User: The target is a flavin reductase from Micrococcales.

Target sequence: MSEAVDVPDVDPDEYRQVIGRFASGVTVVTTRDGRLDHAMTANALMSVSLDPVLLCLSVECEARFHDAVVEAGVWGVSILPSSARATAAWLSTRGRPLHGQLERIPHTYGPATGVPLLDDSLALLECRTVDTHPAGDHTLLVGHVVWMATTEHPGDALVYYRGQFGALP

Starting minibinder: GPYEPTEEEQELLDFVRLFAEERQPSLEELAEMSQEFLAMFGLKDPAFLAHFAAHVKRIMEEMARR

Modelled complex:
Amino acid sequence: MSEAVDVPDVDPDEYRQVIGRFASGVTVVTTRDGRLDHAMTANALMSVSLDPVLLCLSVECEARFHDAVVEAGVWGVSILPSSARATAAWLSTRGRPLHGQLERIPHTYGPATGVPLLDDSLALLECRTVDTHPAGDHTLLVGHVVWMATTEHPGDALVYYRGQFGALP
Amino acid sequence: GPYEPTEEEQELLDFVRLFAEERQPSLEELAEMSQEFLAMFGLKDPAFLAHFAAHVKRIMEEMARR
């Protein structure tokens, strides 16, 4: 497919700096694997379609969340306020303890899929996976949005910009 | 004698070190985030709070030498 013409690969560390100029919101994505809740901070998420209503999530293959969400076929998205940056940091740290990821994080189970959704959120969505695509060291999950809500949360949006958490009033 | 953290206290101590290693925050960010993690855990024993402050300071000193 690609026509390799002696073009050197870009440096992934430099790439992270460059792509970090593309400010994003921050979410916690969740799933439920039988009896275990899995959660991960994610900003690699995009709206895909309005007919049907589709959302795409990119998940690293080596993340524990990956196998759980692929097997479960359902997942939640909690869009975070700036007041939740400790939660975002906790759930983005790879070496975090295996047990009780959401133990200290208030959450409610979603009405459509039963996935955990964070109480301290600006908006919530539940998705059923309708397609997956391998993409290098990630899998793209395309989900049909089956339930969604905005909340009355008055806070600013949590933003990820140049490798740092920030706020958008 | 040396402070003996509870299981939950040890989890927070270990997490702050892990956070520092993985995210390589600025010293200011580490100080701020450490307080936010402490609040998330809800730990209030004054002896632990002193131990926690010393733990964070030690991590900051290690980071400054590198």
């Amino acid at each position: 497919m690609s026509e390799a013409v002696d073009v050197p690969d870009v440096d992934p560390d430099e790439y992270r700096q460059v792509i970090g100029r593309f400010a994003s919101g921050v979410t916690v994505v969740t799933t439920r694997d039988g009896r275990l809740d899995h959660a991960m901070t994610a900003n690699a998420l995009m709206s895909v379609s309005l007919d049907p209503v589709l959302l795409c999530l990119s998940v690293e293959c080596e993340a524990r969340f990956h196998d759980a969400v692929v097997e479960a076929g359902v997942w939640g998205v909690s869009i975070l306020p700036s007041s939740a940056r400790a939660t975002a940091a906790w759930l983005s740290t790879r070496g975090r303890p295996l047990h009780g990821q959401l133990e200290r994080i208030p959450h409610t189970y979603g009405p459509a899929t039963g996935v955990p959704l964070l109480d301290d959120s600006l908006a919530l969505l539940e998705c059923r996976t309708v397609d997956t695509h391998p993409a290098g060291d990630h899998t793209l999950l395309v989900g049909h949005v089956v339930w969604m809500a905005t909340t009355e949360h008055p806070g600013d949006a949590l933003v990820y910009y140049r490798g740092q958490f920030g706020a958008l009033p | 004698g040396p402070y003996e953290p509870t299981e939950e206290e040890q989890e927070l101590l270990d997490f702050v070190r892990l956070f520092a290693e993985e995210r390589q925050p600025s010293l200011e960010e580490l100080a701020e985030m450490s307080q936010e993690f402490l609040a998330m855990f809800g730990l209030k024993d004054p002896a632990f709070l002193a131990h926690f402050a010393a733990h964070v300071k030690r991590i900051m000193e290690e980071m400054a030498r590198r």

All structures and binding effects discussed here are computed predictions, not experimental findings.

What does F19→A do to the binder?

Expert: It is inferior by the score, so the starting design remains the incumbent. F19, in the binder's first helix, lightly brushes target A89 and T93, while alanine only grazes T93. Binder R23 now meets A89, but binder M33 loses target R85. The ring may fill useful space despite its faint contacts.

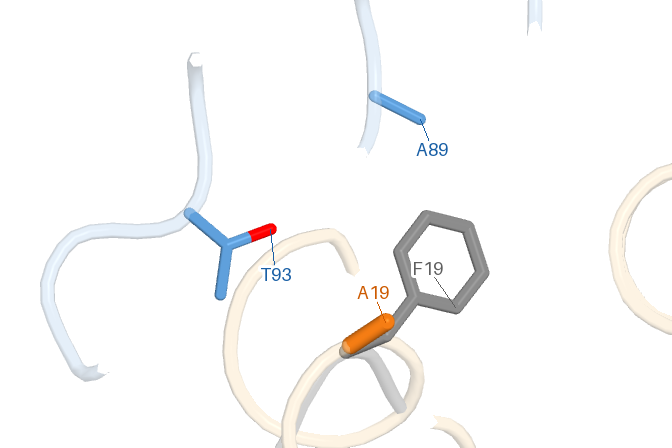
F19→A near target A89 and T93, with the old side chain gray, the new one orange and target residues blue. In every panel, a dashed line is a polar contact in that particular model; the text goes by what most predictions agree on, which may be fewer bonds.

User: What about M33→L?

Expert: This variant is superior by the score and becomes the incumbent. In the binder's second helix, methionine rests against target R85, and leucine keeps that contact while adding A86. Its branched, less flexible side chain probably fits this helical surface more snugly.

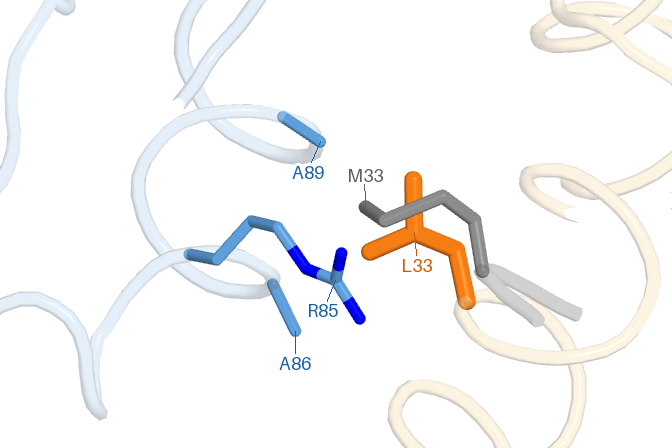
M33→L beside target R85, A86 and A89.

User: How does E22→N compare?

Expert: It is about level by the score and is not carried forward. E22, in the first helix, lies against target T93 and R94 and hydrogen-bonds to the backbone of R94 and G95. The shorter asparagine retains only the R94 bond, while binder R23 gains target F165. A negative charge here seems dispensable.

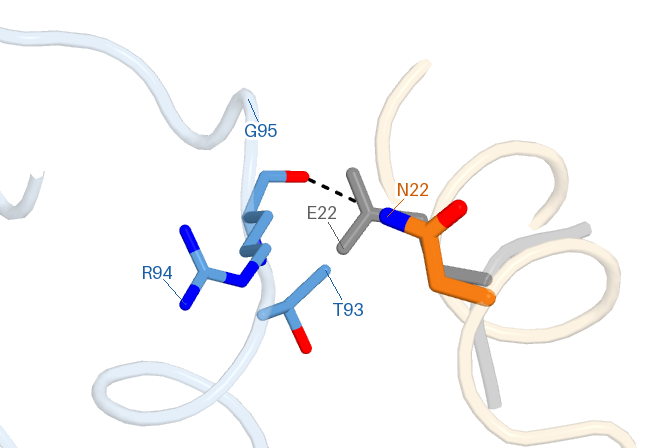
E22→N with target T93, R94 and G95.

User: And E22→Q?

Expert: By the score it is superior, so Q22 joins L33 in the incumbent. Glutamine keeps glutamate's contacts with target T93 and R94, including the R94 backbone bond, but gives up the bond to G95. Elsewhere, binder F15 gains target R96 and binder F37 gains target W90. A neutral amide with glutamate's reach may suit this loop and let nearby side chains settle.

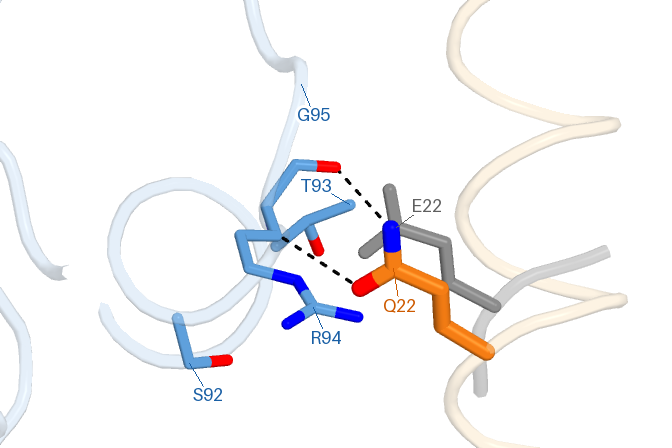
E22→Q alongside target S92, T93, R94 and G95.

User: What happens with L18→E?

Expert: The result is inferior by the score, and leucine stays. From the first helix, L18 covers target T93 and G95. Glutamate holds only T93, and binder F15 loses target R96. A nonpolar side chain likely lies against this loop more easily than a carboxylate, which is costly to remove from water.

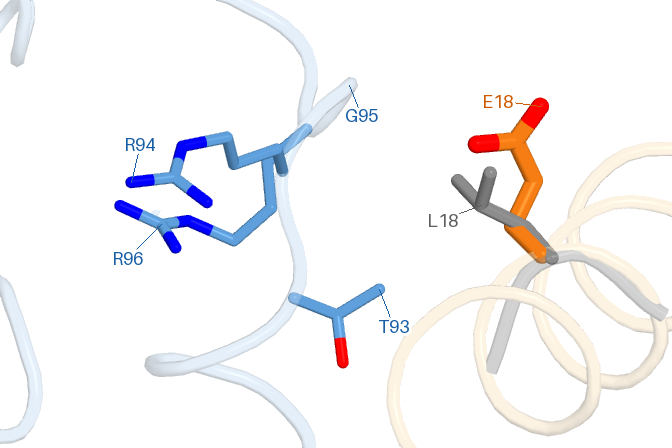
L18→E near target T93, R94, G95 and R96.

User: How does F19→Q fare?

Expert: It is far inferior by the score. In the incumbent, F19 sits against target A89, and glutamine trades that for a hydrogen bond to T93. Binder F15 and L18 lose target R96 and G95 respectively, and binder R23 loses its hydrogen bond to target S92. The new bond apparently cannot repay the disturbed packing.

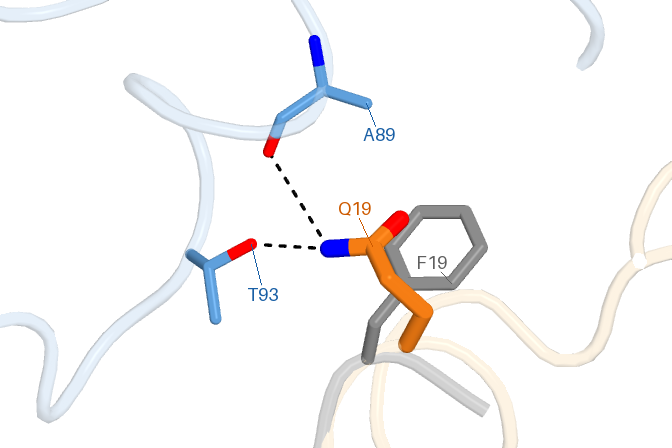
F19→Q with target A89 and T93.

User: What about the pair F37→M/F41→E?

Expert: By the score, the pair is far inferior. In the second helix, F37 contacts target A86, A89 and W90, while F41 contacts target W90 and R104. The variant has no reliably predicted placement, so its contacts cannot be described. Removing aromatic cover from W90 is a plausible cause, but neither change can be blamed individually.

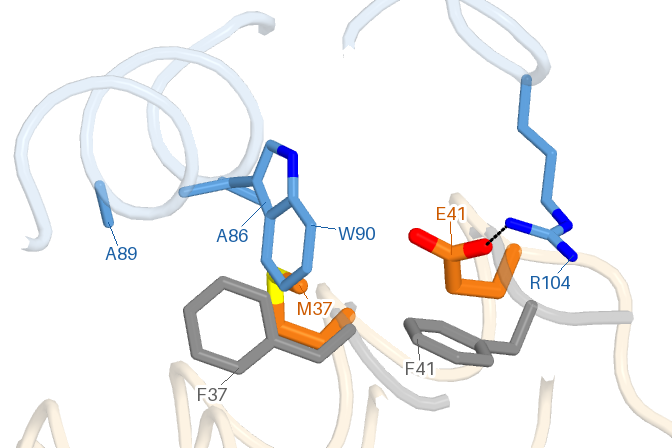
F37→M/F41→E with target A86, A89, W90 and R104.

User: Where does F15→Q land?

Expert: It is inferior to the incumbent by the score. F15, in the first helix, nestles against target W90, T93 and R96. Glutamine still touches W90 and hydrogen-bonds to its backbone and to T93. Binder F19 gains T93, but binder L18 loses target T93 and G95, and binder L33 loses target A86. Added hydrogen bonds again seem a poor exchange for a ring's packing.

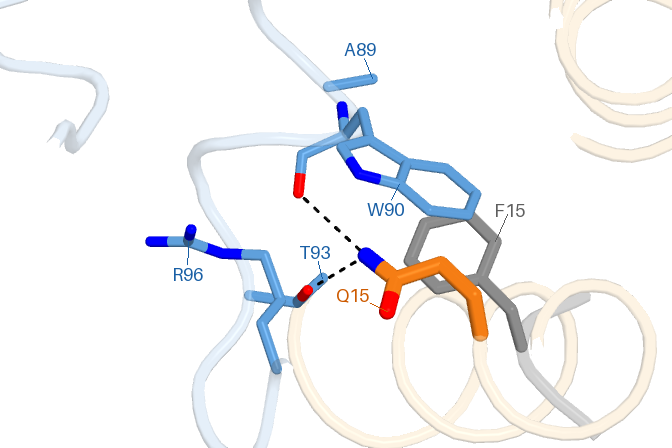
F15→Q among target A89, W90, T93 and R96.

User: And F19→D?

Expert: Aspartate is inferior by the score. Where phenylalanine leans on target A89, it only skims A89 and T93. Binder F15 loses target R96, binder F37 loses target W90, and the bond from binder R23 to target S92 disappears. A short, charged group is probably a poor partner for alanine's methyl.

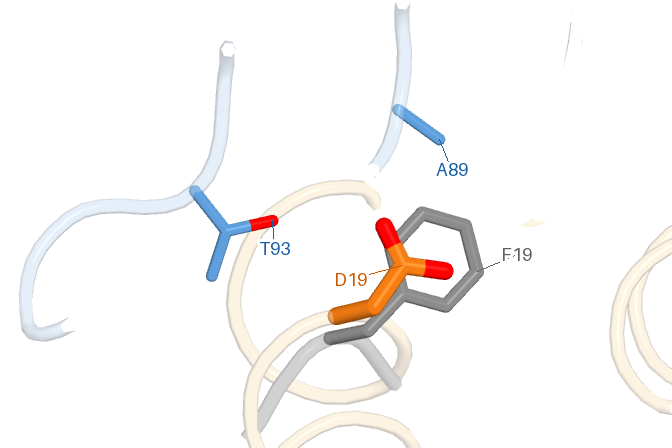
F19→D next to target A89 and T93.

User: What does E36→W do?

Expert: It makes the design far inferior by the score. E36, in the second helix, forms a salt bridge with target R85. Tryptophan touches target A86 instead, and binder M40 gains target R104. The charge pair appears to be worth much more than this extra packing, though the ring's bulk could also contribute.

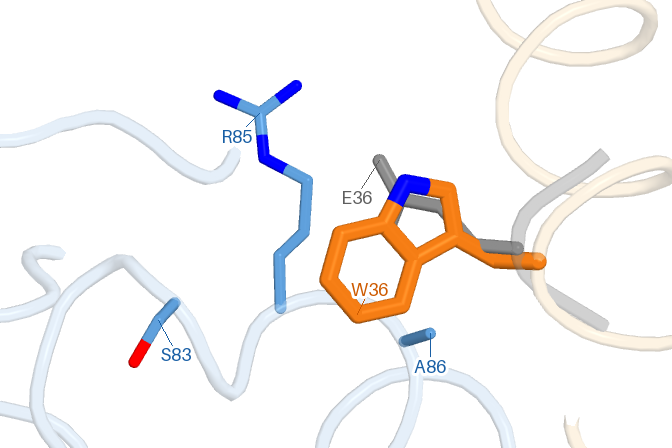
E36→W beside target S83, R85 and A86.

User: How about Q22→W/E29→Y?

Expert: This variant is far inferior by the score. Q22 contacts target T93 and R94 and bonds to the R94 backbone, whereas tryptophan finds no stable partner. In the second helix, E29 only grazes target F165, while tyrosine bonds to that residue's backbone and lies against Q164. Binder F15, L33 and F37 lose target R96, A86 and W90 respectively. Releasing the loop may outweigh the new strand contacts, but the two effects cannot be separated.

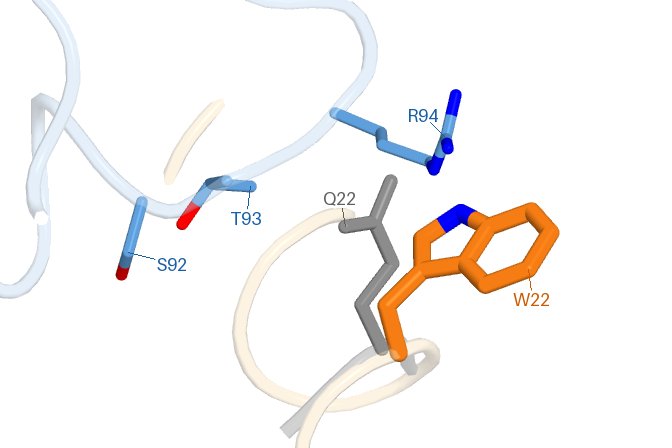
Q22→W near target S92, T93 and R94.

User: What comes of L33→H?

Expert: By the score, histidine is far inferior. In the incumbent, L33 spans target R85, A86 and A89. Histidine keeps only R85, and binder F37 loses target W90. A flat, polar ring likely fits the two alanines less well than an aliphatic side chain.

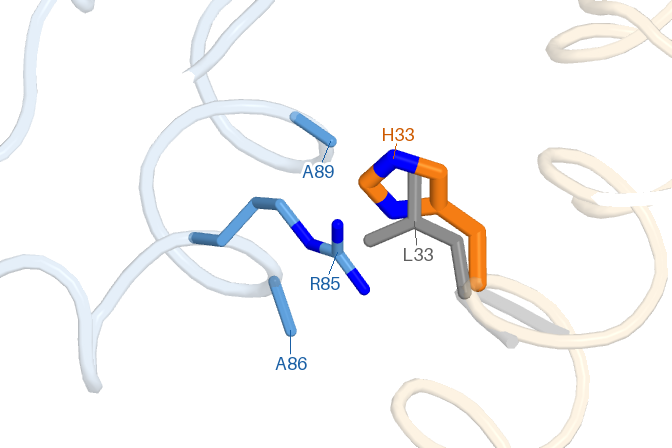
L33→H with target R85, A86 and A89.

User: And F19→V?

Expert: That change is inferior by the score. Valine gives up phenylalanine's contact with target A89 and just brushes T93, while binder F15 and F37 lose target R96 and W90 respectively. Taken with alanine, glutamine and aspartate, this suggests that the position needs size as well as nonpolar character.

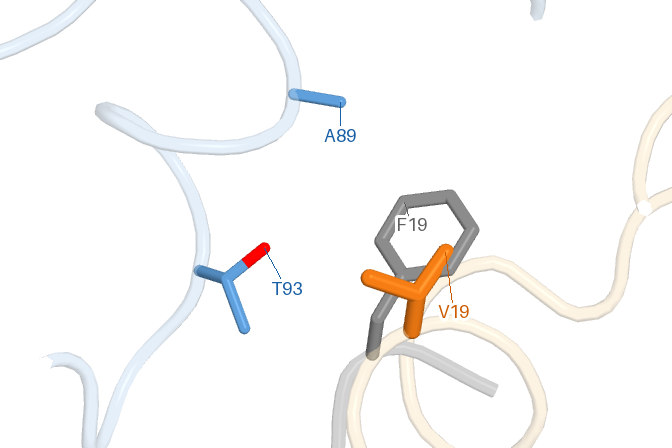
F19→V beside target A89 and T93.

User: How does F15→W turn out?

Expert: It is far inferior by the score. Like phenylalanine, tryptophan contacts target W90 and T93, but it meets A89 in place of R96. Binder E11 loses target P97, and binder F37 loses W90. The larger ring may displace its neighbors, so being aromatic does not seem to be enough.

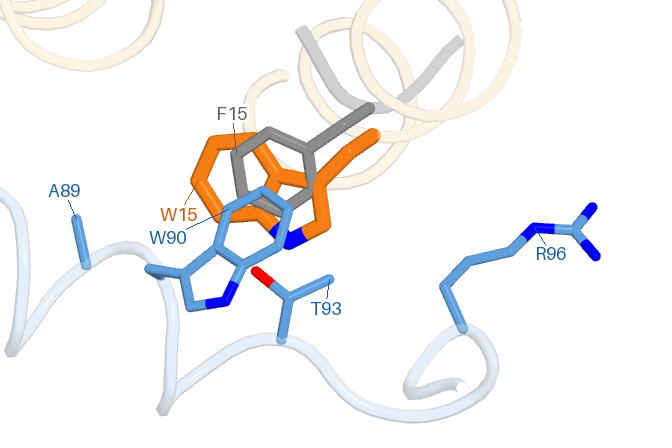
F15→W amid target A89, W90, T93 and R96.

User: What about Q22→M?

Expert: Methionine is inferior by the score. Glutamine's contacts with target T93 and R94 fade to a light touch, and the R94 backbone bond is gone. Binder E11 and F37 also lose target P97 and W90 respectively. The two side chains are similar in length, which points to the polar tip as the useful feature.

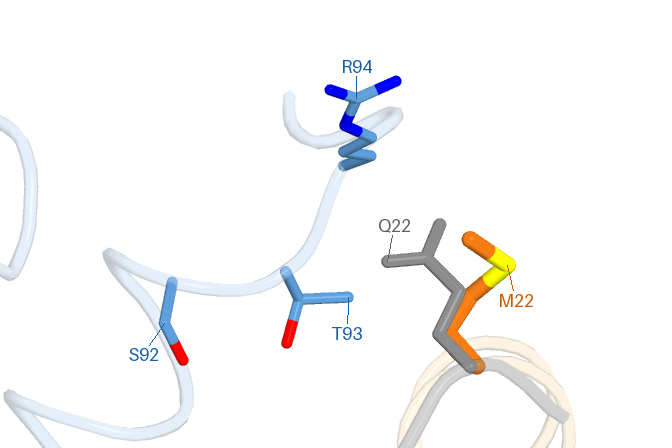
Q22→M alongside target S92, T93 and R94.

User: How does L18→N/F41→W compare?

Expert: The combination is inferior by the score, and the incumbent stands. L18 lies on target T93 and G95, whereas asparagine scarcely reaches T93 and R94. Tryptophan retains F41's contacts with target W90 and R104, but binder F15 loses target R96 and binder F37 loses W90. A cost from losing leucine would agree with L18→E, though either change could be responsible.

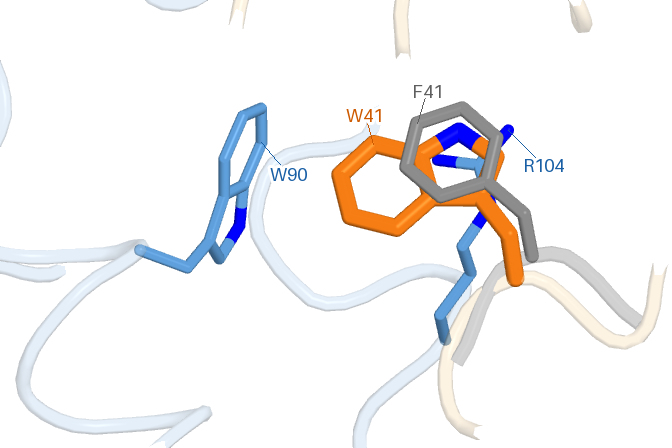
F41→W with target W90 and R104.

User: And R23→H/L30→F?

Expert: This pair is superior by the score, and both changes enter the incumbent. In the first helix, R23 hydrogen-bonds to target S92, while histidine rests against S92 and T93 and bonds to T93. Position 30, in the second helix, has no lasting target contact as either leucine or phenylalanine. A compact polar ring may suit those hydroxyl-bearing target residues, but neither change is tested alone, and the contacts do not explain any effect of F30.

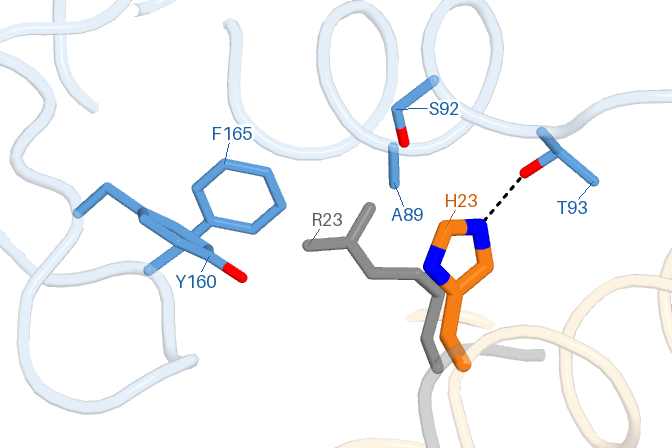
R23→H among target A89, S92, T93, Y160 and F165.

User: Which design is best overall?

Expert: The incumbent carrying E22→Q/R23→H/L30→F/M33→L. It is far superior to the starting design by the score, and its interface is predicted with confidence.

Final sequence: GPYEPTEEEQELLDFVRLFAEQHQPSLEEFAELSQEFLAMFGLKDPAFLAHFAAHVKRIMEEMARR

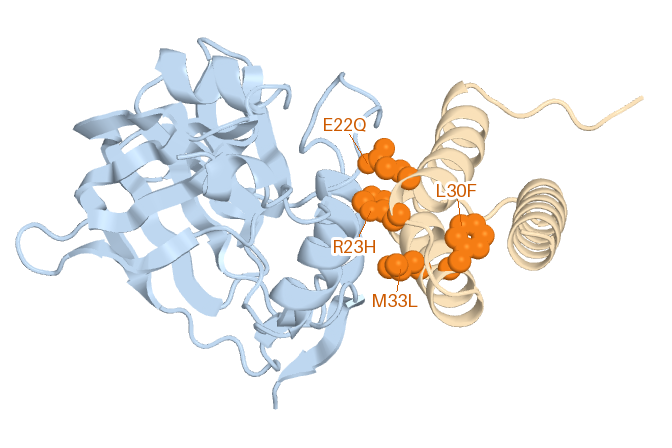
The whole final complex, with the target pale blue, the binder pale orange and side chains that differ from the start as orange spheres.

User: What does this target want from a binder?

Expert: The predictions favor closely fitted nonpolar side chains over target A86, A89 and W90 and the adjoining loop. The binder's first helix supplies F15, L18 and F19, and its second supplies L33, F37, M40 and F41. Of the residues tried, phenylalanine is preferred at 15 and 19, and leucine at 18 and 33. Support for the rings at 37 and 41 comes only from paired changes.

Along target S92, T93 and R94, they favor polar side chains that both pack and hydrogen-bond: glutamine at binder position 22, and histidine at 23 when accompanied by F30. Acidic residues flank the patch, with binder E32 and E36 pairing with target R85, and binder E8 and E11 with target R104. Of these, only E36 is tested.

The changes to avoid, by these predictions, are making the nonpolar positions polar or charged, shrinking F19, enlarging F15 to tryptophan, removing the polar tip at 22, and trading the E36 salt bridge for bulk.